A protein surface that mixes exposed hydrocarbon, bare backbone and charges of both signs asks its partner to cover the first, hydrogen-bond to the second and complement the third, all at once. Such a site lies across the helices, strands and loops of a DUF1330 domain-containing protein from Alphaproteobacteria, approached here by a nanobody. All structures and changes in binding described here come from computation, not experiment.

The target sequence: MPKGYIIGHLNIQNMEAFRVGYASKVGDLVSEVGGKFLVRGGNVAYREGDKADLDVVAEFPDIGTAEAFLASDSYKAIEPARKENTTGLFKLVEGV

The starting nanobody: QVQLQESGGGLVQPGGSLRLSCAASGSISSSSYMGWYRQAPGKQREPVAISNILGRANYAEPVKGRFTISRDNAQNKVYLQMNSLKPEDTAVYYCWLFDFFTMEESWGQGTQVTVSS

Modelled complex:
């Protein structure tokens, strides 16, 4: 089964609101459904193109699990803190 | 672990200026945020100014246009230039660091800023 990946390249407009309302909480929610972060704020060793304040890759057992996660009540409860306080790219992508 | 050391607080008259400094020691990632919070007597600690390694800064509304945060990434220092100071700015100012890589938060011990005649 191909894995599912949430990939984010975010610019953070209100850091404290994003950190408290979303970033501090999302890790546990991801873990509860068998996901894990592979990239979260790691040092950027090479940069080309547009800059992002934060790069993330979260891996899920399959894309269906990732879709259910994004639709879950638990995720929907914290989602506004991300959407209202960041811009940039946020997508769910199937792996090879 | 990251350790933070502030300096530059003091007593100043209304309309005056102060510059706070904070030095961080330890390992700091490119996703780190450094900045300043403050706590006035009887109030909750609140964010003042926060900057990431790329220089993107966020300011609390009461300080916009008066305070400027800057960051020296080579020395892992952050500065807060505070101009046009008001009695309402009186508080203990805390250096703060958050690192998305570790999800860890660090605090300095605080420096008193008093704005009074």

Numbering runs sequentially along each chain rather than by an antibody scheme. At the outset, the binder's CDR1 lies along target residues Gly41 to Val44, its CDR2 approaches target Lys51 and Asp53, and its CDR3 covers target Met15, Arg19 and their neighbors. Each trial makes replacements in the working design, the best binder so far.

The Ile53Tyr variant is predicted to bind less strongly than the starting design. Neither side chain at this CDR2 position keeps a steady hold on the target, so the contacts leave the loss unexplained. Isoleucine stays.

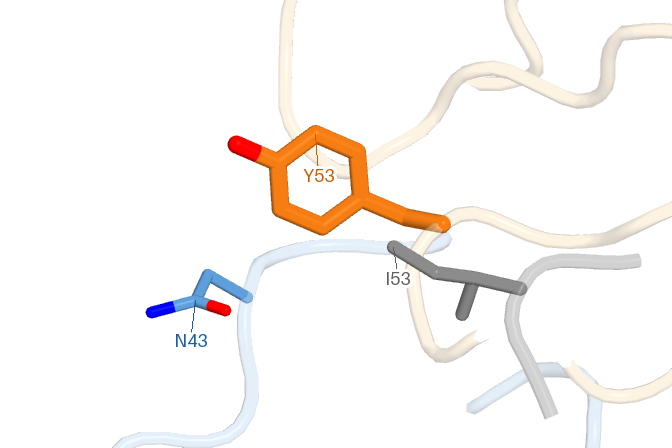
Ile53Tyr near target Asn43, with the old side chain in gray, the new one in orange and target residues in blue. Throughout, dashed lines are the polar contacts of just the one model drawn; a bond that most other predictions lack is treated as absent in the text.

With Arg56Tyr/Phe100Thr/Phe101Gln, predicted affinity falls sharply, and the complex cannot be modelled reliably. Binder Arg56 forms a salt bridge with target Asp53, Phe100 nestles among target Ile12, Met15, Phe18, Ala23 and Leu54, and Phe101 covers target Gly41 and Gly42. Removing a charge and both rings together leaves the blame unassigned, and the set is discarded.

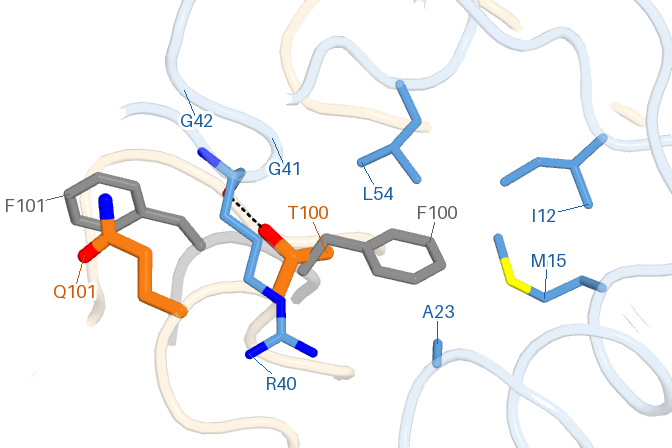
Phe100Thr and Phe101Gln with target Ile12, Met15, Arg40, Gly41 and Leu54.

The binder bearing Arg56Lys is expected to hold the target far less well than the working design. Lysine preserves the salt bridge to target Asp53 and adds a hydrogen bond to the target's Ile12 backbone. Elsewhere, however, binder Asn52 loses its hydrogen bond to Asp53, and binder Ser30 its bond to the target's Val44 backbone. These losses may contribute, though they hardly explain so large a drop. Arginine stays.

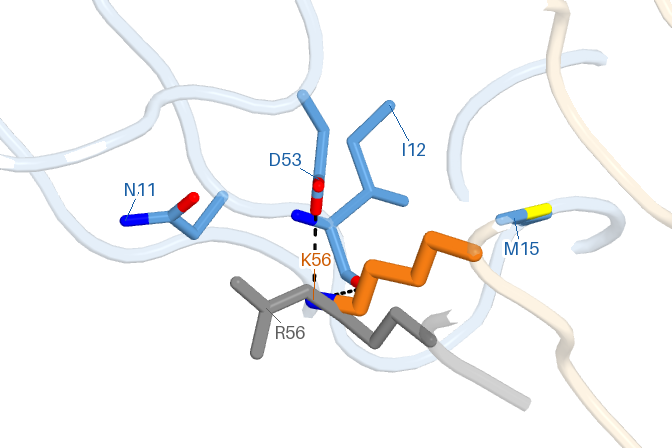
Arg56Lys with target Asn11, Ile12, Met15 and Asp53.

Ser30Asp/Phe98Trp/Met103Asp is predicted to be strongly unfavorable, yielding no dependable structure. Binder Ser30 hydrogen-bonds to the target's Gly42 to Val44 stretch, Phe98 rests on target Met15 and Arg19, and Met103 on target Ala23 and Arg40. New carboxylates could be costly to bury, and tryptophan could crowd its neighbors, but these effects cannot be separated. None of the replacements is kept.

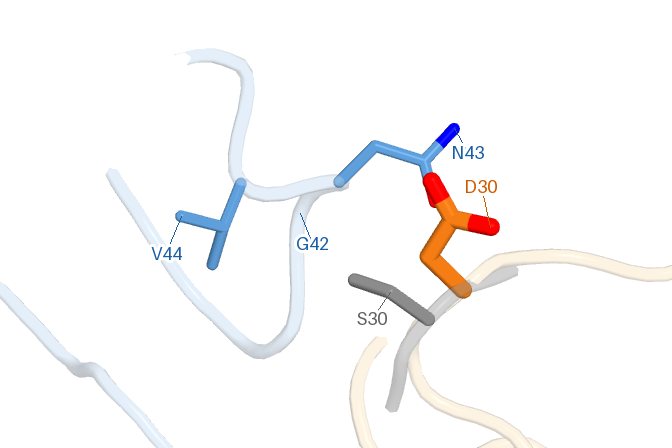
Ser30Asp laid onto the earlier design's pose, beside target Gly42, Asn43 and Val44.

The computed effect of Tyr33Arg/Phe100Tyr on binding is a large loss, with no trustworthy placement of the binder. Both original rings, Tyr33 in CDR1 and Phe100 in CDR3, lie against target Ile12 and Met15. Bringing a charge and a hydroxyl to this nonpolar patch may strip them of water without supplying partners. The pair is dropped.

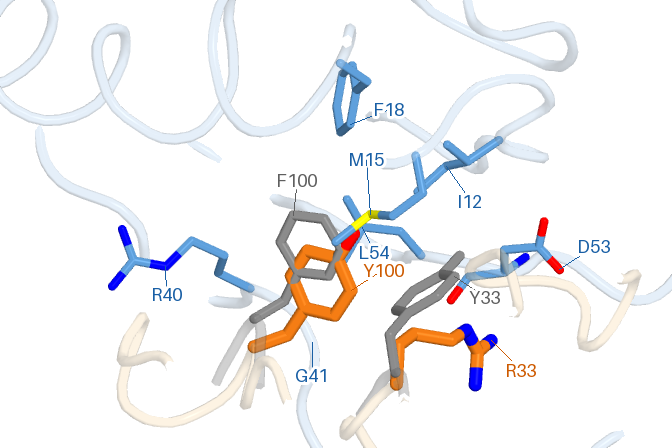
Phe100Tyr and Tyr33Arg laid onto the earlier design's pose, with target Ile12, Met15, Phe18 and Leu54.

The Ser31Thr/Asn52Asp/Phe101Trp variant is predicted to bind much less strongly, and its position on the target is uncertain. Binder Ser31 and Phe101 both lie against target Gly41, where added bulk may fit poorly. Binder Asn52 hydrogen-bonds to target Asp53, which an aspartate would tend to repel. Any of these could matter, and the working design is unchanged.

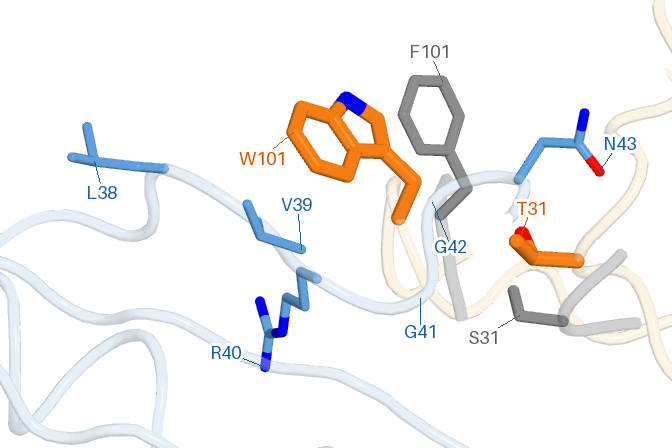
Phe101Trp and Ser31Thr beside the target stretch from Leu38 to Asn43.

For Glu105Tyr, predicted affinity drops steeply, and no credible complex emerges. Binder Glu105, in CDR3, forms a salt bridge with target Arg19 that neutral tyrosine cannot reproduce. Since this is the only replacement, the result suggests that the charge pair matters. Glutamate is retained.

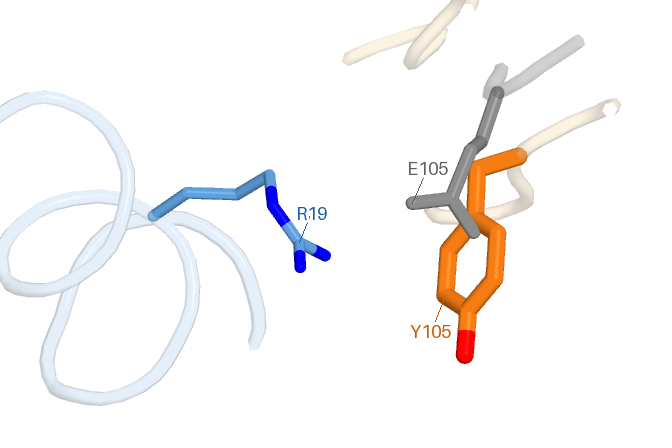
Glu105Tyr with target Arg19.

The binder bearing Tyr33Trp/Arg56Tyr is expected to stick less well than the working design. Trp33 keeps the contact with target Ile12 and Met15 and extends to target Asp53. Tyr56 gives up the salt bridge to that aspartate and settles against target Lys51 and Ala52. The lost charge pair is a plausible cause, though not an isolated one, and neither replacement is kept.

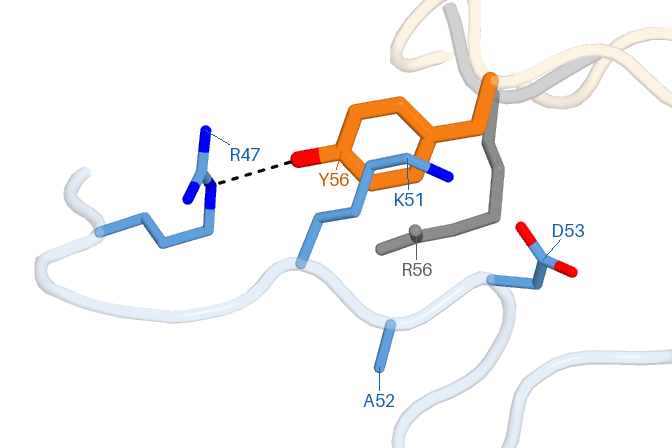
Arg56Tyr, with the old binder laid onto the new pose, near target Arg47, Lys51, Ala52 and Asp53.

Ser31Asp is strongly unfavorable in the prediction, which finds no reliable arrangement of the two proteins. Binder Ser31 sits against target Gly41 and hydrogen-bonds to its backbone. Aspartate is larger, charged and normally unable to donate a side-chain hydrogen bond, so it may suit this close approach poorly. Serine stays.

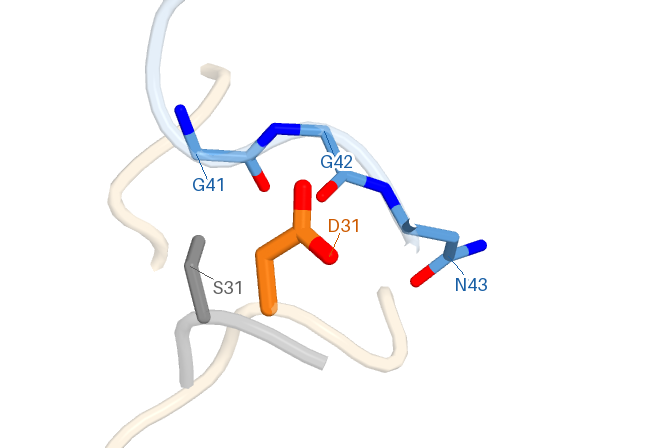
Ser31Asp laid onto the earlier design's pose, beside target Gly41, Gly42 and Asn43.

The modelled effect of Tyr33Gln/Phe100Gly is a large loss of binding, leaving the structure of the complex in doubt. Glutamine is polar and glycine has no side chain, so the aromatic cover over target Ile12 and Met15 disappears. The result is consistent with a need for at least one of these rings, and both are retained.

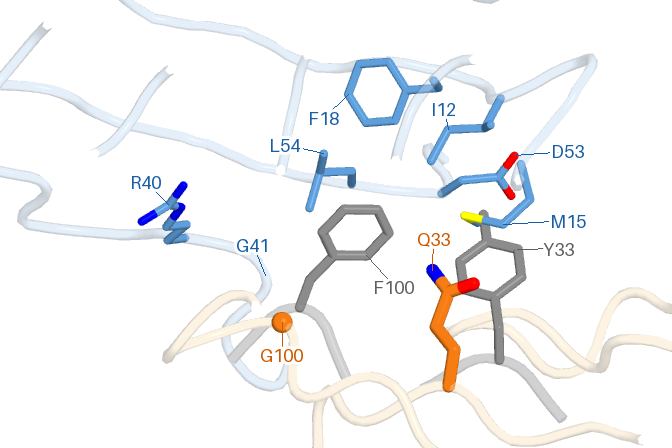
Phe100Gly and Tyr33Gln with target Ile12, Met15, Phe18 and Leu54.

The Arg56Trp variant is expected to bind less strongly. The indole lies against target Val44, Arg47, Lys51 and Ala52, and the salt bridge to target Asp53 is gone. The whole binder shifts, rearranging the hydrogen bonds of CDR1. As with tyrosine here, new packing apparently fails to repay the lost charge pair, and the replacement is dropped.

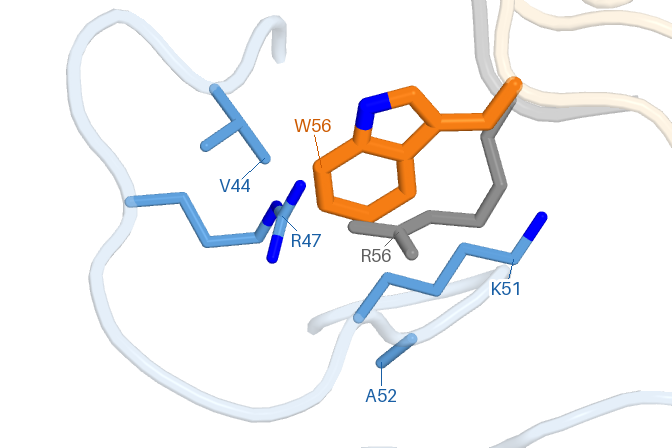
Arg56Trp, with the old binder laid onto the new pose, near target Val44, Arg47, Lys51 and Ala52.

With Leu54Asp, predicted affinity for the target rises. The binder's Leu54, in CDR2, merely leans on target Lys51, whereas aspartate keeps that contact and adds a salt bridge. This pairing seems to outweigh both the nearby like charge of target Asp53 and the loss of binder Ser30's hydrogen bond to target Val44. The variant becomes the working design.

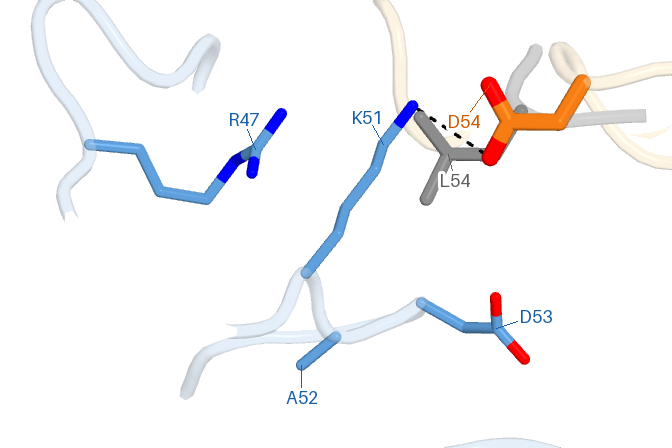
Leu54Asp with target Arg47, Lys51, Ala52 and Asp53.

The binder bearing Arg56Lys, now alongside Asp54, is expected to hold the target better than the working design. In this setting, arginine and lysine alike pair with target Asp53 and hydrogen-bond to the target's Ile12 backbone, so the contacts do not explain the gain. The same replacement fared badly with leucine at binder position 54, suggesting that its value depends on that neighbor. Lys56 is carried forward.

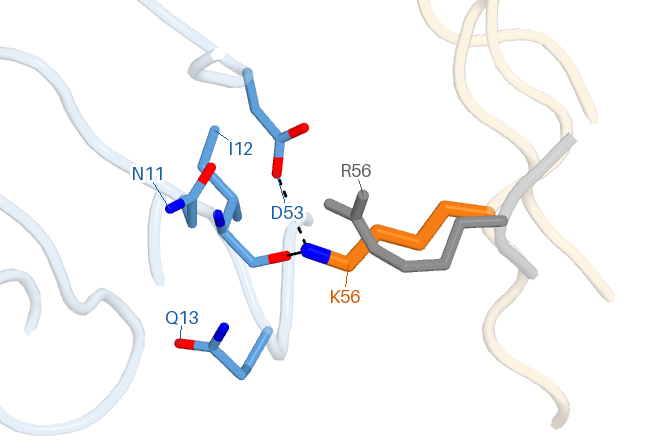
Arg56Lys with target Asn11, Ile12, Gln13 and Asp53.

Phe101Pro has about no effect on predicted binding. Proline still touches target Gly41 but no longer Gly42, while binder Phe100 loses some packing and CDR2 gains some. A large aromatic ring thus seems dispensable at this CDR3 position, but without a gain the working design keeps phenylalanine.

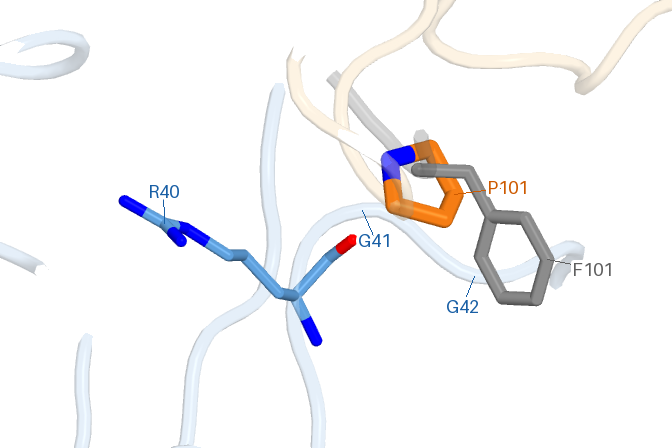
Phe101Pro with target Arg40, Gly41 and Gly42.

The computed effect of Ser29Ala is unfavorable for binding. Binder Ser29 only grazes target Gly41 and Asn43, and alanine grazes Asn43 alone. Farther away, binder Trp96 loses contact with target Met15, but these small changes offer no clear explanation. Serine stays.

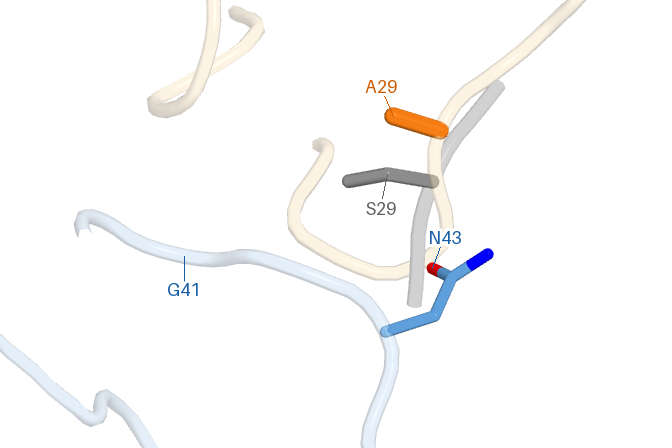
Ser29Ala with target Gly41 and Asn43.

The Ser31Arg/Phe98Tyr/Phe101His variant is predicted to bind less strongly. Arg31 lies against target Gly41 and Gly42 without serine's hydrogen bond, Tyr98 retains the contact with target Arg19, and His101 only brushes target Arg40. Binder Phe100 also loses its contact with target Ile12 and its backbone hydrogen bond to Arg40. A looser grip on the Arg40 to Gly42 stretch may be responsible, and the set is discarded.

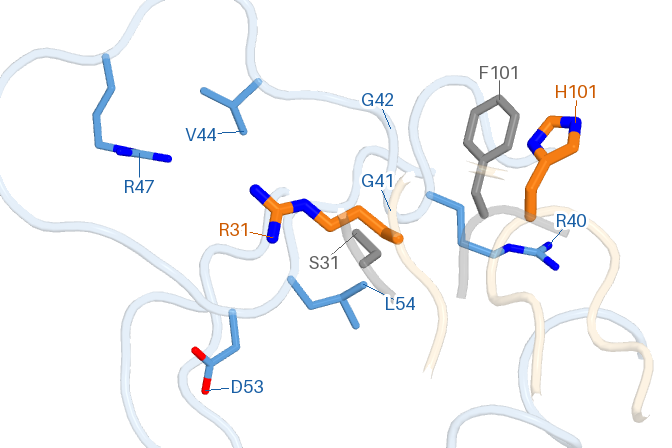
Ser31Arg and Phe101His with target Arg40, Gly41, Gly42 and their neighbors.

For Ile53Tyr/Asn58Gln, predicted affinity rises. Binder Asn58 hydrogen-bonds to the backbone of target Gln13, while the longer glutamine reaches the backbone of target Ile12 and Met15 and rests against Asn14. Binder Lys56 gives up its own bond to Ile12, and Asp54 is no longer close to target Asp53. Tyr53 makes no lasting contact, so glutamine is the likelier contributor, though it is not tested alone. Both replacements enter the working design.

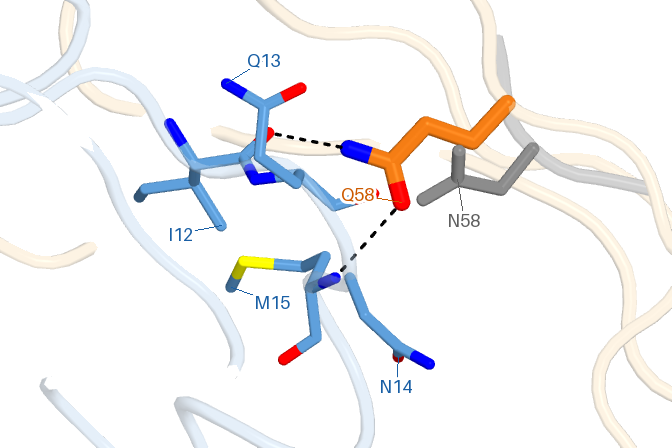
Asn58Gln with target Ile12, Gln13, Asn14 and Met15.

The binder bearing Ile28Tyr/Ser30Leu/Phe101Pro is expected to stick better than the working design. Leu30 lies against target Asn43 and hydrogen-bonds to it through the main chain, in place of serine's side-chain bond. Pro101 touches target Gly41 and makes a backbone hydrogen bond to target Arg40. Tyr28, like the isoleucine before it, has no stable contact. Proline alone was neutral earlier, and the gain cannot be assigned to one replacement. All three are kept.

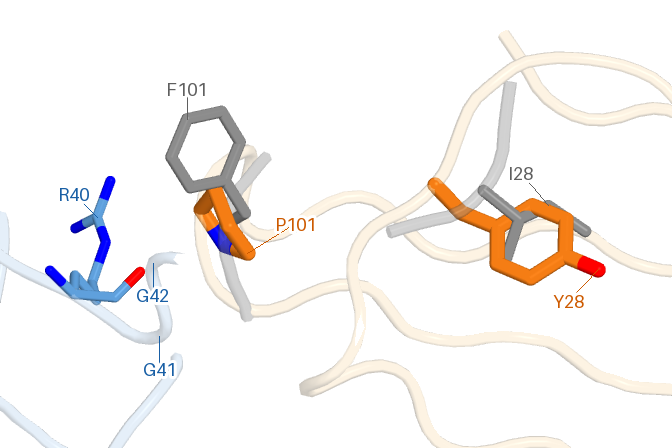
Phe101Pro and Ile28Tyr with target Arg40, Gly41 and Gly42.

The best design overall therefore carries Ile28Tyr/Ser30Leu/Ile53Tyr/Leu54Asp/Arg56Lys/Asn58Gln/Phe101Pro. Its interface is modelled with confidence, and it is predicted to bind far better than the starting nanobody.

Its sequence: QVQLQESGGGLVQPGGSLRLSCAASGSYSLSSYMGWYRQAPGKQREPVAISNYDGKAQYAEPVKGRFTISRDNAQNKVYLQMNSLKPEDTAVYYCWLFDFPTMEESWGQGTQVTVSS

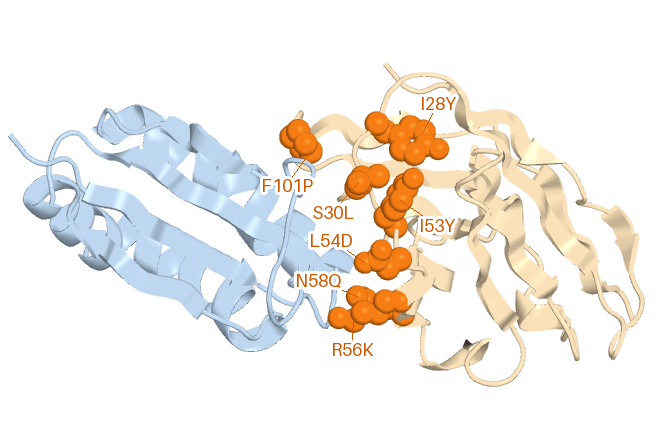
The whole final complex, with the target in pale blue, the binder in pale orange and side chains that differ from the start as orange spheres.

The predictions favor a nonpolar center ringed by matched charges and backbone hydrogen bonds. Binder Tyr33, Trp96, Phe98 and Phe100 form an aromatic cover around target Met15, with Phe100 also reaching target Ile12, Phe18 and Leu54. At the rim, the favored pairings are binder Glu105 with target Arg19, binder Asp54 with target Lys51, and a cation at binder position 56 with target Asp53, lysine being preferred only with Asp54 present. Serine suits binder position 31 against the target's Gly41 backbone, and glutamine at 58 appears to suit the backbone around target Ile12 and Met15. Binder positions 30 and 101 can accommodate leucine and proline.

The predictions disfavor trading the salt bridges at binder positions 56 and 105 for aromatic bulk, putting charge at 31, and trimming Ser29 to alanine. On the weaker evidence of combined replacements, they also argue against making positions 33 and 100 smaller or more polar.